Editing a minibinder against a DUF1795 domain protein

The starting design is a 72-residue minibinder that lays a strand and a helix against a DUF1795 domain-containing protein from Sphingobacteriaceae.

Target sequence: MKELCFFIVLVLALGSHSSAQDKFDPVSWKAPYSLSLDGWGIERFPIPIDFAPEISYKGVEDVRFTTGWSNPQSDEYWSYAFLWYVEGVQKPDAKTIEKHLSMYFDGLLNRNIEKRALPKELIKKTRTELRKQPKPEGSDEATYTGTVEMVDYMGKKPMTLQATLHLRKPGTDHTIIFHQFSPQKRTAPVWGKLNGLWNTFVPIVDQ

Starting design: RYRLEYLTAERDLENGIYRVRLRWTDDDTGNPYYVEFTFPADASRDAIRRFLSDRLAFLFDDDDLDDLFELR

Backbone model:
């Protein structure tokens, strides 16, 4: 039976490199925290981020999209959140976070220029302005609020996102940075949805 | 350059949802990506196609998305 020979070849190829602990699989990755999935669009990918490799963290980005995120007629347009689960005890200041978010949204824009045929006059660098809240919210180590002036590459126009960031350390070897964005003013219902999402966050103590 | 590894679309009428899952790899970096979106079970294929095209325009032309839905 020749199938055994093919089986041995496949085993030898796997044996050249095999460690489940060293591989990130975004389908099967089990977050060491709870964060609601119900009613959200989901994306997961590794950090360093392909479109923003200058952000030097190592870990995972875990995204939650509102159902109206890509619909310009929705009150949820561009409203979404993402969590960075990153290695190490990270203590970024507001200036560092501003740089990271500017790199992030510039990278997203650059990825979309050609496929969306963006007019040259629309293409501008992201400007991020953040302020550390005097009192952190809830169990946050620090909370930041501010704005991201960026290019809405889906609607082909400038856009300002309101931003809230939550910094937490669930243990001694990782840092969580939870990001919430919307172009809507903070009294709009979508902010209740974004805050409700963050309220579902629970760290897994044992990891 | 991106390699789509799978696209599935599952309709769950009992729970009133339509779930779409995609996985791809960025060939330049080797980094894998996963996305999952849910829609109302009565959402039209055109609405879902437009949503995915808007989100994933850097991966696909509209014709490519038609083929992917047929392959699921």

The binder's third strand pairs with the target's backbone at Ile42 and Arg44, and binder Thr29, Asn31 and Tyr33 hydrogen-bond to target Asp50. The binder's helix lies across target Phe65, Trp69 and Ser70, reaching Arg111 and Arg116. All structures and binding outcomes here are predicted by computation, not measured. Each candidate is made from and compared with the baseline, the best design so far.

What happens when binder Tyr33, which rests on target Phe45 and hydrogen-bonds to Asp50, is changed to Leu? Predicted binding is reduced, and the candidate has no reliable placement on the target. Leucine lacks both the ring and the hydroxyl, and either may matter.

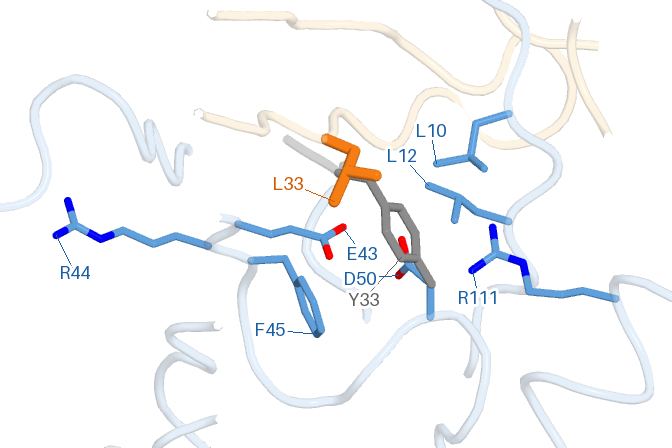
Tyr33 to Leu near target Phe45 and Asp50, with the old side chain gray, the new one orange and target residues blue. Here and below, any dashes link polar atoms that lie close in one sampled model; the discussion ignores those that don't recur across predictions.

Binder Ala57 only grazes target Lys115 and Arg116, so what does Ala57 to Phe do? It leaves predicted binding essentially unchanged. The ring lies against both residues and the backbone bonds to Lys115, but binder Asp61 loses its salt bridge to that lysine. Gain and loss may cancel.

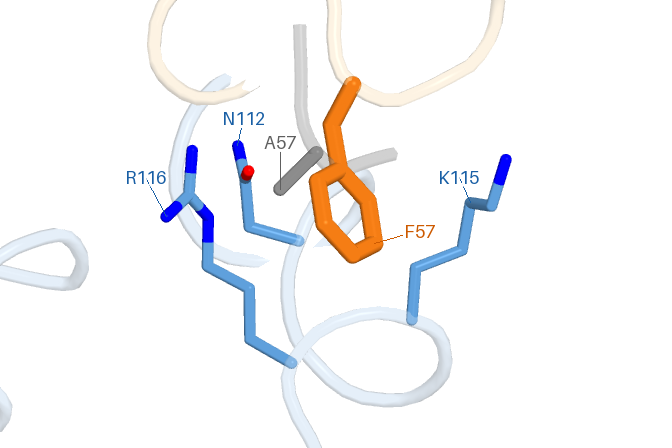
Ala57 to Phe beside target Lys115 and Arg116.

How does Tyr6 to Val fare, at a binder position that just brushes target Val27? Predicted binding is reduced, with no dependable pose. So faint a contact hardly explains this; the tyrosine may support the binder's own fold.

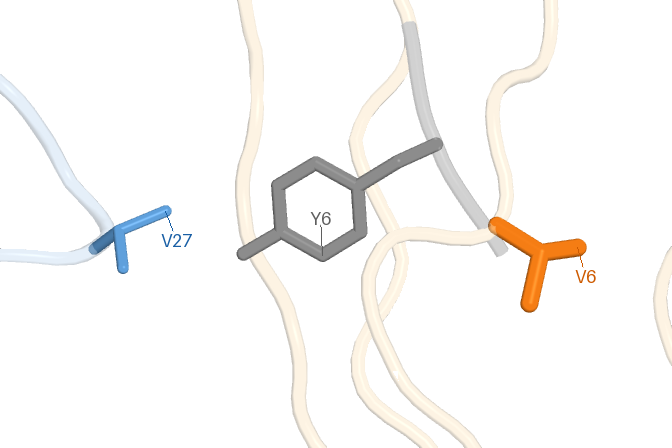
Tyr6 to Val near target Val27, overlaid on the baseline pose.

What follows from making Asp54 to Arg and Phe58 to Tyr together? Binder Asp54 has a backbone hydrogen bond to target Arg116, and binder Phe58 leans on target Arg111. Predicted binding is improved, and the pair enters the baseline. Arg54 keeps the backbone bond, reaches target Pro72 and bonds to the backbone of Ser70, while Tyr58 makes only glancing contacts. The longer reach may help, but neither edit can be credited alone.

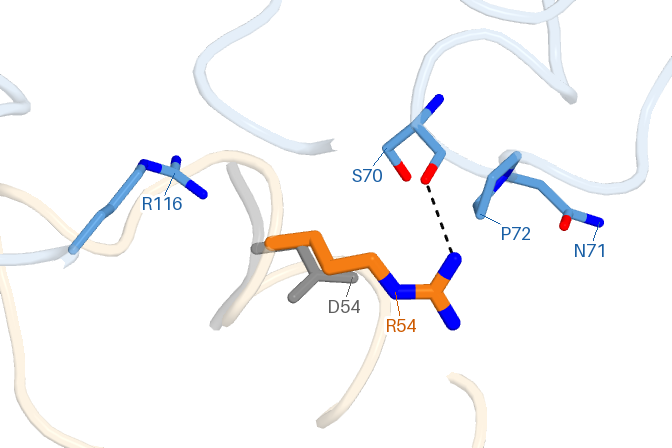
Asp54 to Arg among target Ser70, Pro72 and Arg116.

Binder Arg55 forms a salt bridge with target Glu43 and lies on Phe65 and Trp69. What comes of Arg55 to Met? Predicted binding is greatly improved, and Met55 is carried forward. The salt bridge goes, the aromatic contacts remain, and in a shifted pose binder Tyr58 hydrogen-bonds to target Arg111. This aromatic patch probably suits a flexible, nonpolar side chain better than a charged one.

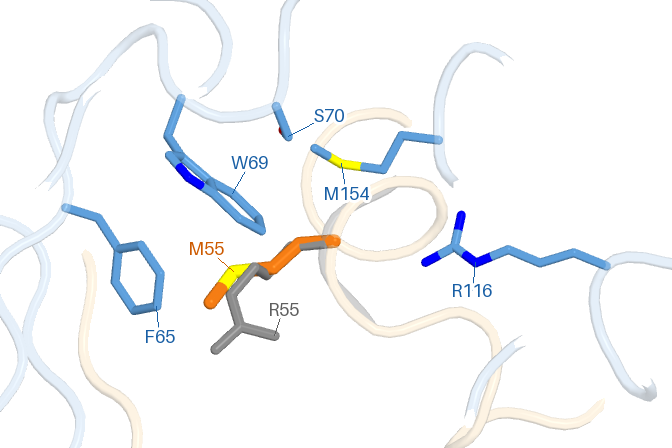
Arg55 to Met by target Phe65 and Trp69, with the old binder overlaid on the new pose.

What about Pro32 to Phe, where the binder's proline nestles against target Pro26 and Pro46? Predicted binding is sharply reduced, and no convincing pose emerges. The larger ring may not fit, or proline's rigidity may be needed to shape the start of the strand.

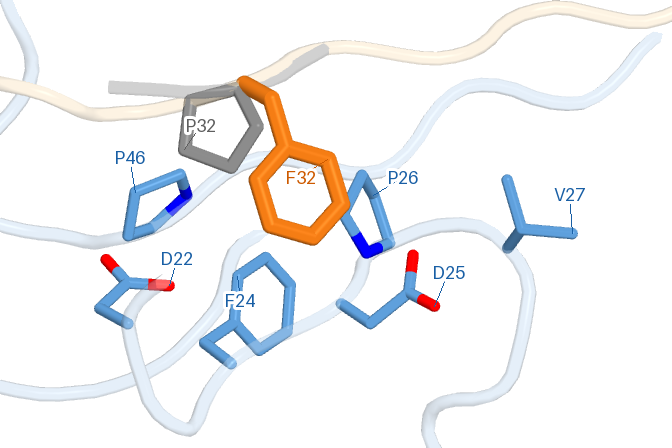
Pro32 to Phe near target Pro26 and Pro46, overlaid on the baseline pose.

Binder Phe60 makes a backbone hydrogen bond to target Lys115. How does Phe60 to Tyr compare? Here predicted binding is reduced. The bond disappears and Tyr60 scarcely meets the lysine, perhaps because accommodating the hydroxyl moves the loop.

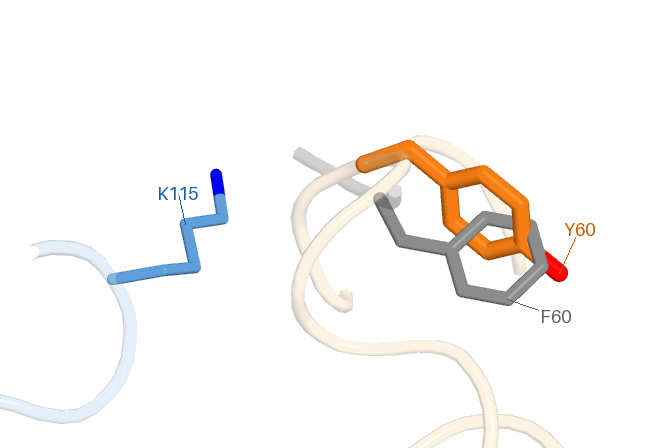
Phe60 to Tyr beside target Lys115.

What if Met55 to Arg is combined with Ala57 to Arg? Binder Met55 sits on target Phe65 and Trp69, and binder Ala57 now touches target Arg116. The pair reduces predicted binding. Arg55 regains the Glu43 salt bridge, Arg57 finds no lasting partner, and the pose shifts, taking binder Phe37 off target Phe65. The earlier comparison at position 55 points to the loss of methionine, though Arg57 may contribute.

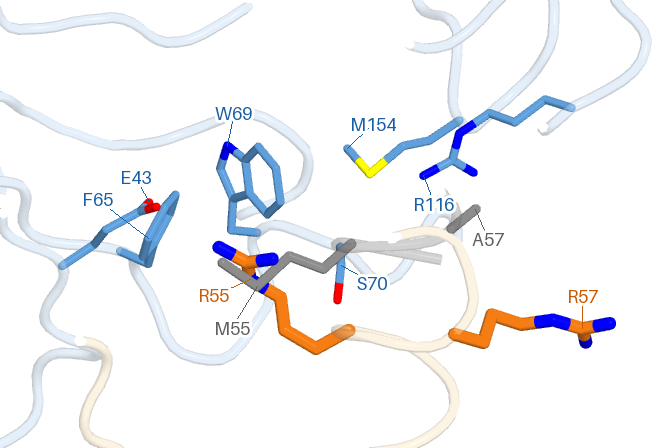
Met55 to Arg and Ala57 to Arg, with target Glu43, Phe65, Trp69 and Arg116.

Binder Tyr58 both rests on and hydrogen-bonds to target Arg111. What is the effect of Tyr58 to Gln? Predicted binding is reduced by a wide margin. As the pose shifts, Gln58 leaves Arg111 and bonds to target Lys115 and Arg116. These bonds apparently cannot replace an aromatic ring against arginine.

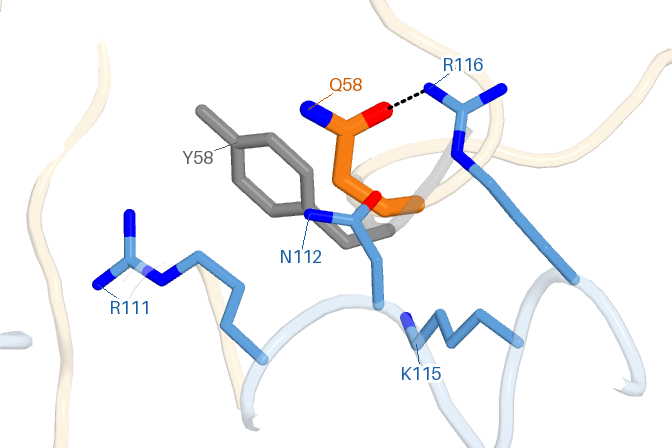
Tyr58 to Gln among target Arg111, Lys115 and Arg116.

How does the design respond to Arg54 to Thr? In this baseline, binder Arg54 touches target Pro72 and Met154 and bonds to the backbones of Ser70 and Met154. Predicted binding is about the same, so arginine stays. In a shifted pose, Thr54 contacts Ser70 and Met154 and keeps its backbone bond to target Arg116. Arginine's reach therefore looks dispensable.

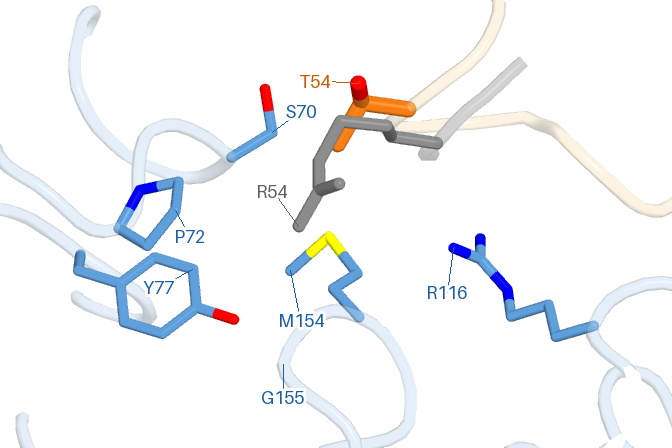
Arg54 to Thr near target Ser70, Pro72 and Met154.

Binder Val35, in the pairing strand, lies against target Glu43. Where does Val35 to Phe lead? Predicted binding is improved, and Phe35 joins the baseline. The ring reaches target Phe65 and the pose adjusts: binder Phe37 moves from Phe65 to target Thr67, and binder Arg54 bonds to target Tyr77. Phe35 plausibly extends the nonpolar cover that Met55 gives the aromatic patch.

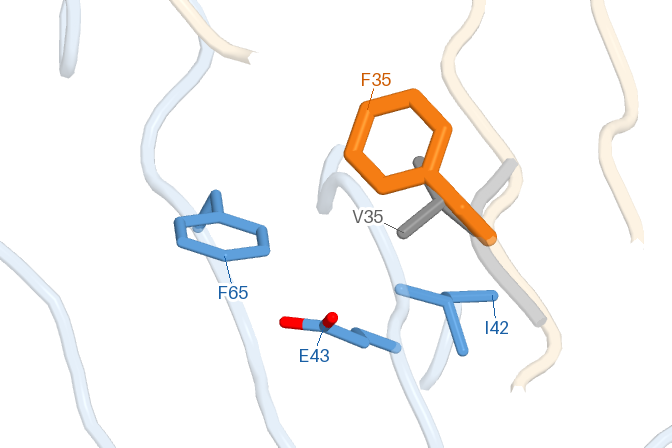
Val35 to Phe with target Glu43 and Phe65.

What does Leu59 to Tyr do, given that this binder leucine has no persistent target contact? It reduces predicted binding. Tyr59 hydrogen-bonds to target Arg111, but binder Ala57 leaves target Arg116 and binder Phe60 loses its bond to target Lys115. The larger residue may unsettle the end of the helix.

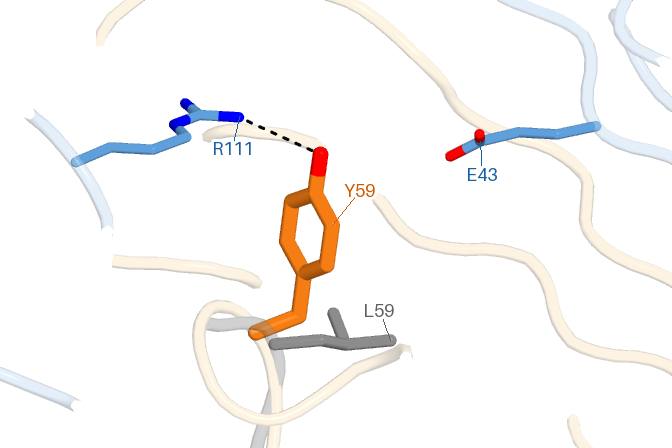
Leu59 to Tyr near target Glu43 and Arg111, with the old binder overlaid on the new pose.

How does Ala57 to Phe behave in the present baseline, where the alanine rests on target Arg116? Predicted binding is reduced. Phe57 contacts target Lys115 and Arg116, and binder Phe51 gains contacts with target Thr67 and Gly68. These additions do not explain the decline, but an edit that was neutral earlier need not stay neutral.

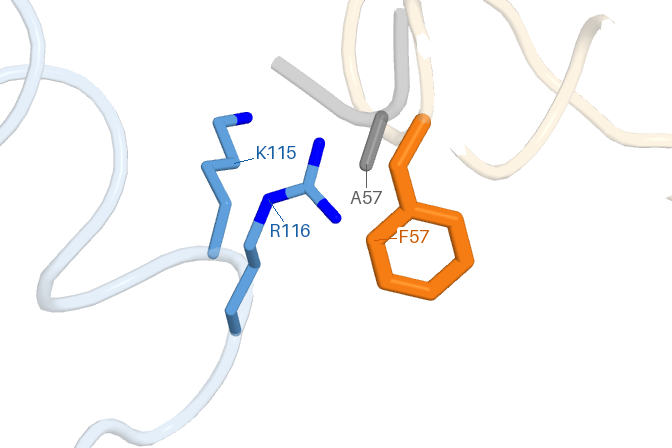
Ala57 to Phe against target Lys115 and Arg116.

Binder Phe51 now only skims target Ser70. What results from Phe51 to Tyr? The candidate shows reduced predicted binding. Tyr51 bonds to the backbone of target Thr67, while the bonds from binder Arg54 to target Tyr77 and from binder Phe60 to target Lys115 vanish. Satisfying the hydroxyl may nudge the helix out of place.

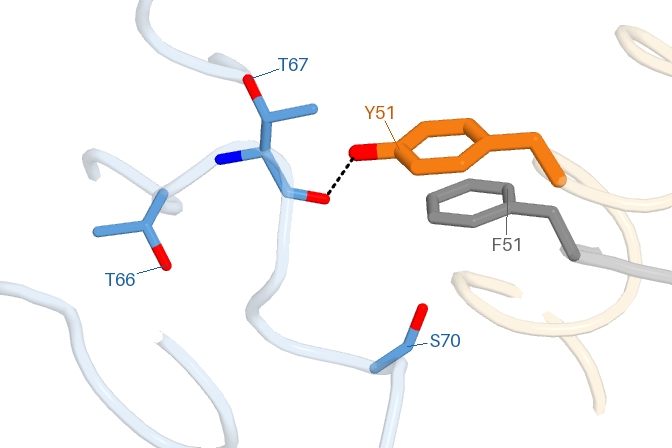
Phe51 to Tyr near target Thr67 and Ser70.

What happens with Met55 to Trp, where the binder's methionine covers target Phe65, Trp69 and Ser70? Predicted binding is greatly reduced. Trp55 still meets both aromatics and adds a backbone bond to target Arg116, but binder Phe35 loses Phe65 and binder Arg54 loses target Tyr77. The rigid indole probably crowds a site that methionine can bend to fit.

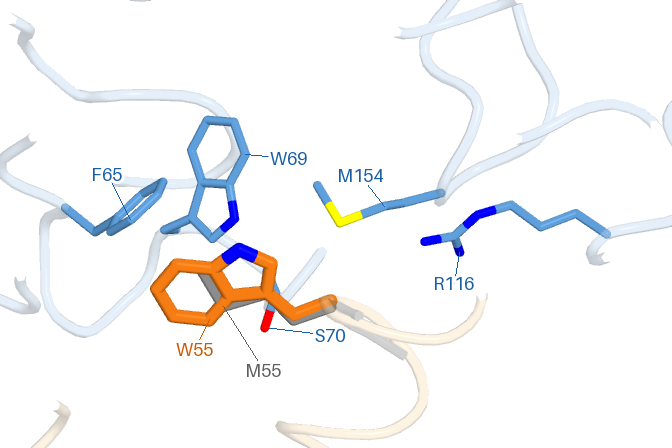
Met55 to Trp among target Phe65, Trp69 and Ser70.

How do Asn31 to Phe and Arg54 to Ser fare together? Binder Asn31 touches target Pro46 and bonds to Asp50, while binder Arg54 contacts target Ser70, Pro72, Tyr77 and Met154. Predicted binding is reduced. Phe31 spreads onto target Phe45 and Ile49, but neither it nor binder Thr29 bonds to Asp50. Ser54 keeps only the bonds to target Ser70 and Arg116. Since threonine was tolerated at 54, the disruption around Asp50 is the likelier cause, though the edits are not separated.

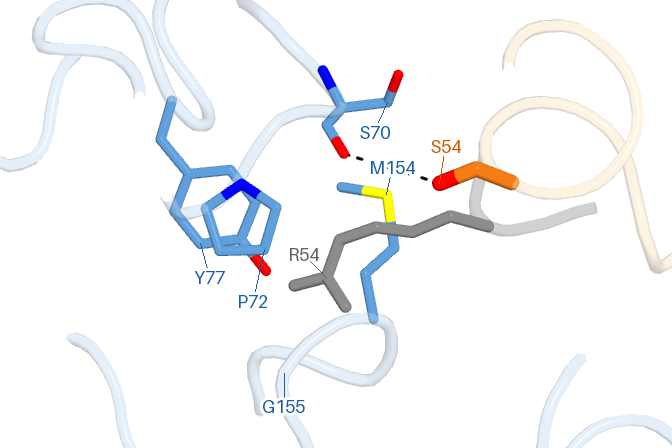
Arg54 to Ser near target Ser70, Pro72, Tyr77 and Met154.

What comes of Glu36 to Gln with Leu71 to Arg? Binder Glu36 touches target Ile42 and pairs with its backbone, while binder Leu71 has no regular target contact. Predicted binding is effectively unchanged, and the baseline stands. Gln36 keeps the pairing and Arg71 stays clear of the target, suggesting that the backbone matters more than the charge at 36.

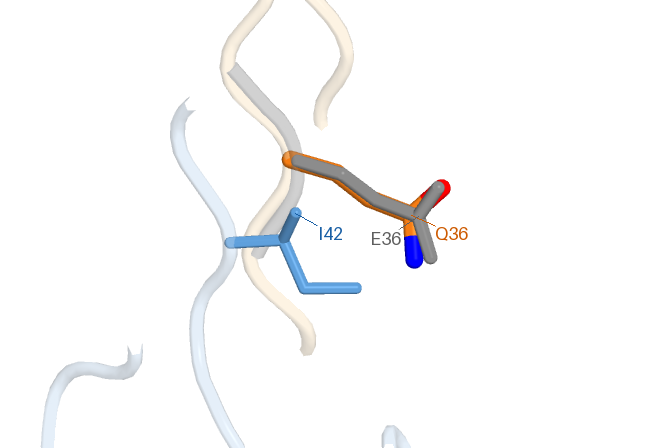
Glu36 to Gln beside target Ile42.

The best design overall carries Val35 to Phe, Asp54 to Arg, Arg55 to Met and Phe58 to Tyr. Its predicted binding is greatly improved over the start, and its modelled interface is confident.

Final design: RYRLEYLTAERDLENGIYRVRLRWTDDDTGNPYYFEFTFPADASRDAIRRFLSRMLAYLFDDDDLDDLFELR

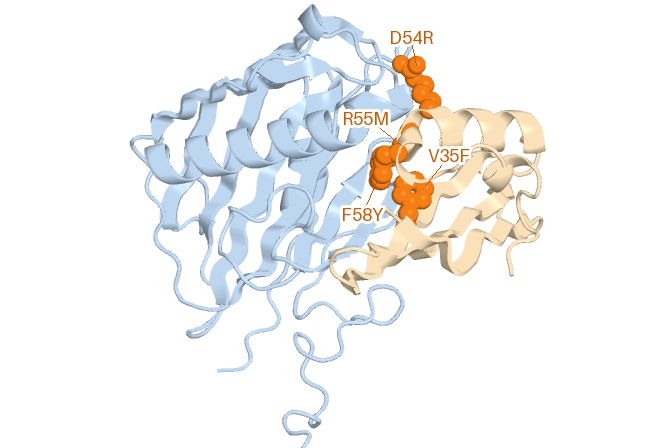
The final complex, with the target pale blue, the binder pale orange and side chains that differ from the start as orange spheres.

The predictions favor a binder that pairs a strand with target Ile42 and Arg44 and covers target Phe65 and Trp69 with well-fitted nonpolar side chains: Phe at 35 and Met at 55, where Arg is probably too polar and Trp too bulky. They favor Tyr over Gln at binder position 58, facing target Arg111. They also favor keeping binder Pro32 against the target's prolines, Tyr33 on target Phe45 and, less certainly, the bonds from binder Thr29 and Asn31 to target Asp50. Binder position 54 accepts Arg or Thr, and 36 appears to accept Glu or Gln.

The predictions argue against enlarging binder Ala57, shrinking Tyr6, or placing Tyr at 51, 59 or 60. On this target, an extra hydrogen bond or salt bridge often comes with weaker predicted binding when neighboring contacts are lost along the way.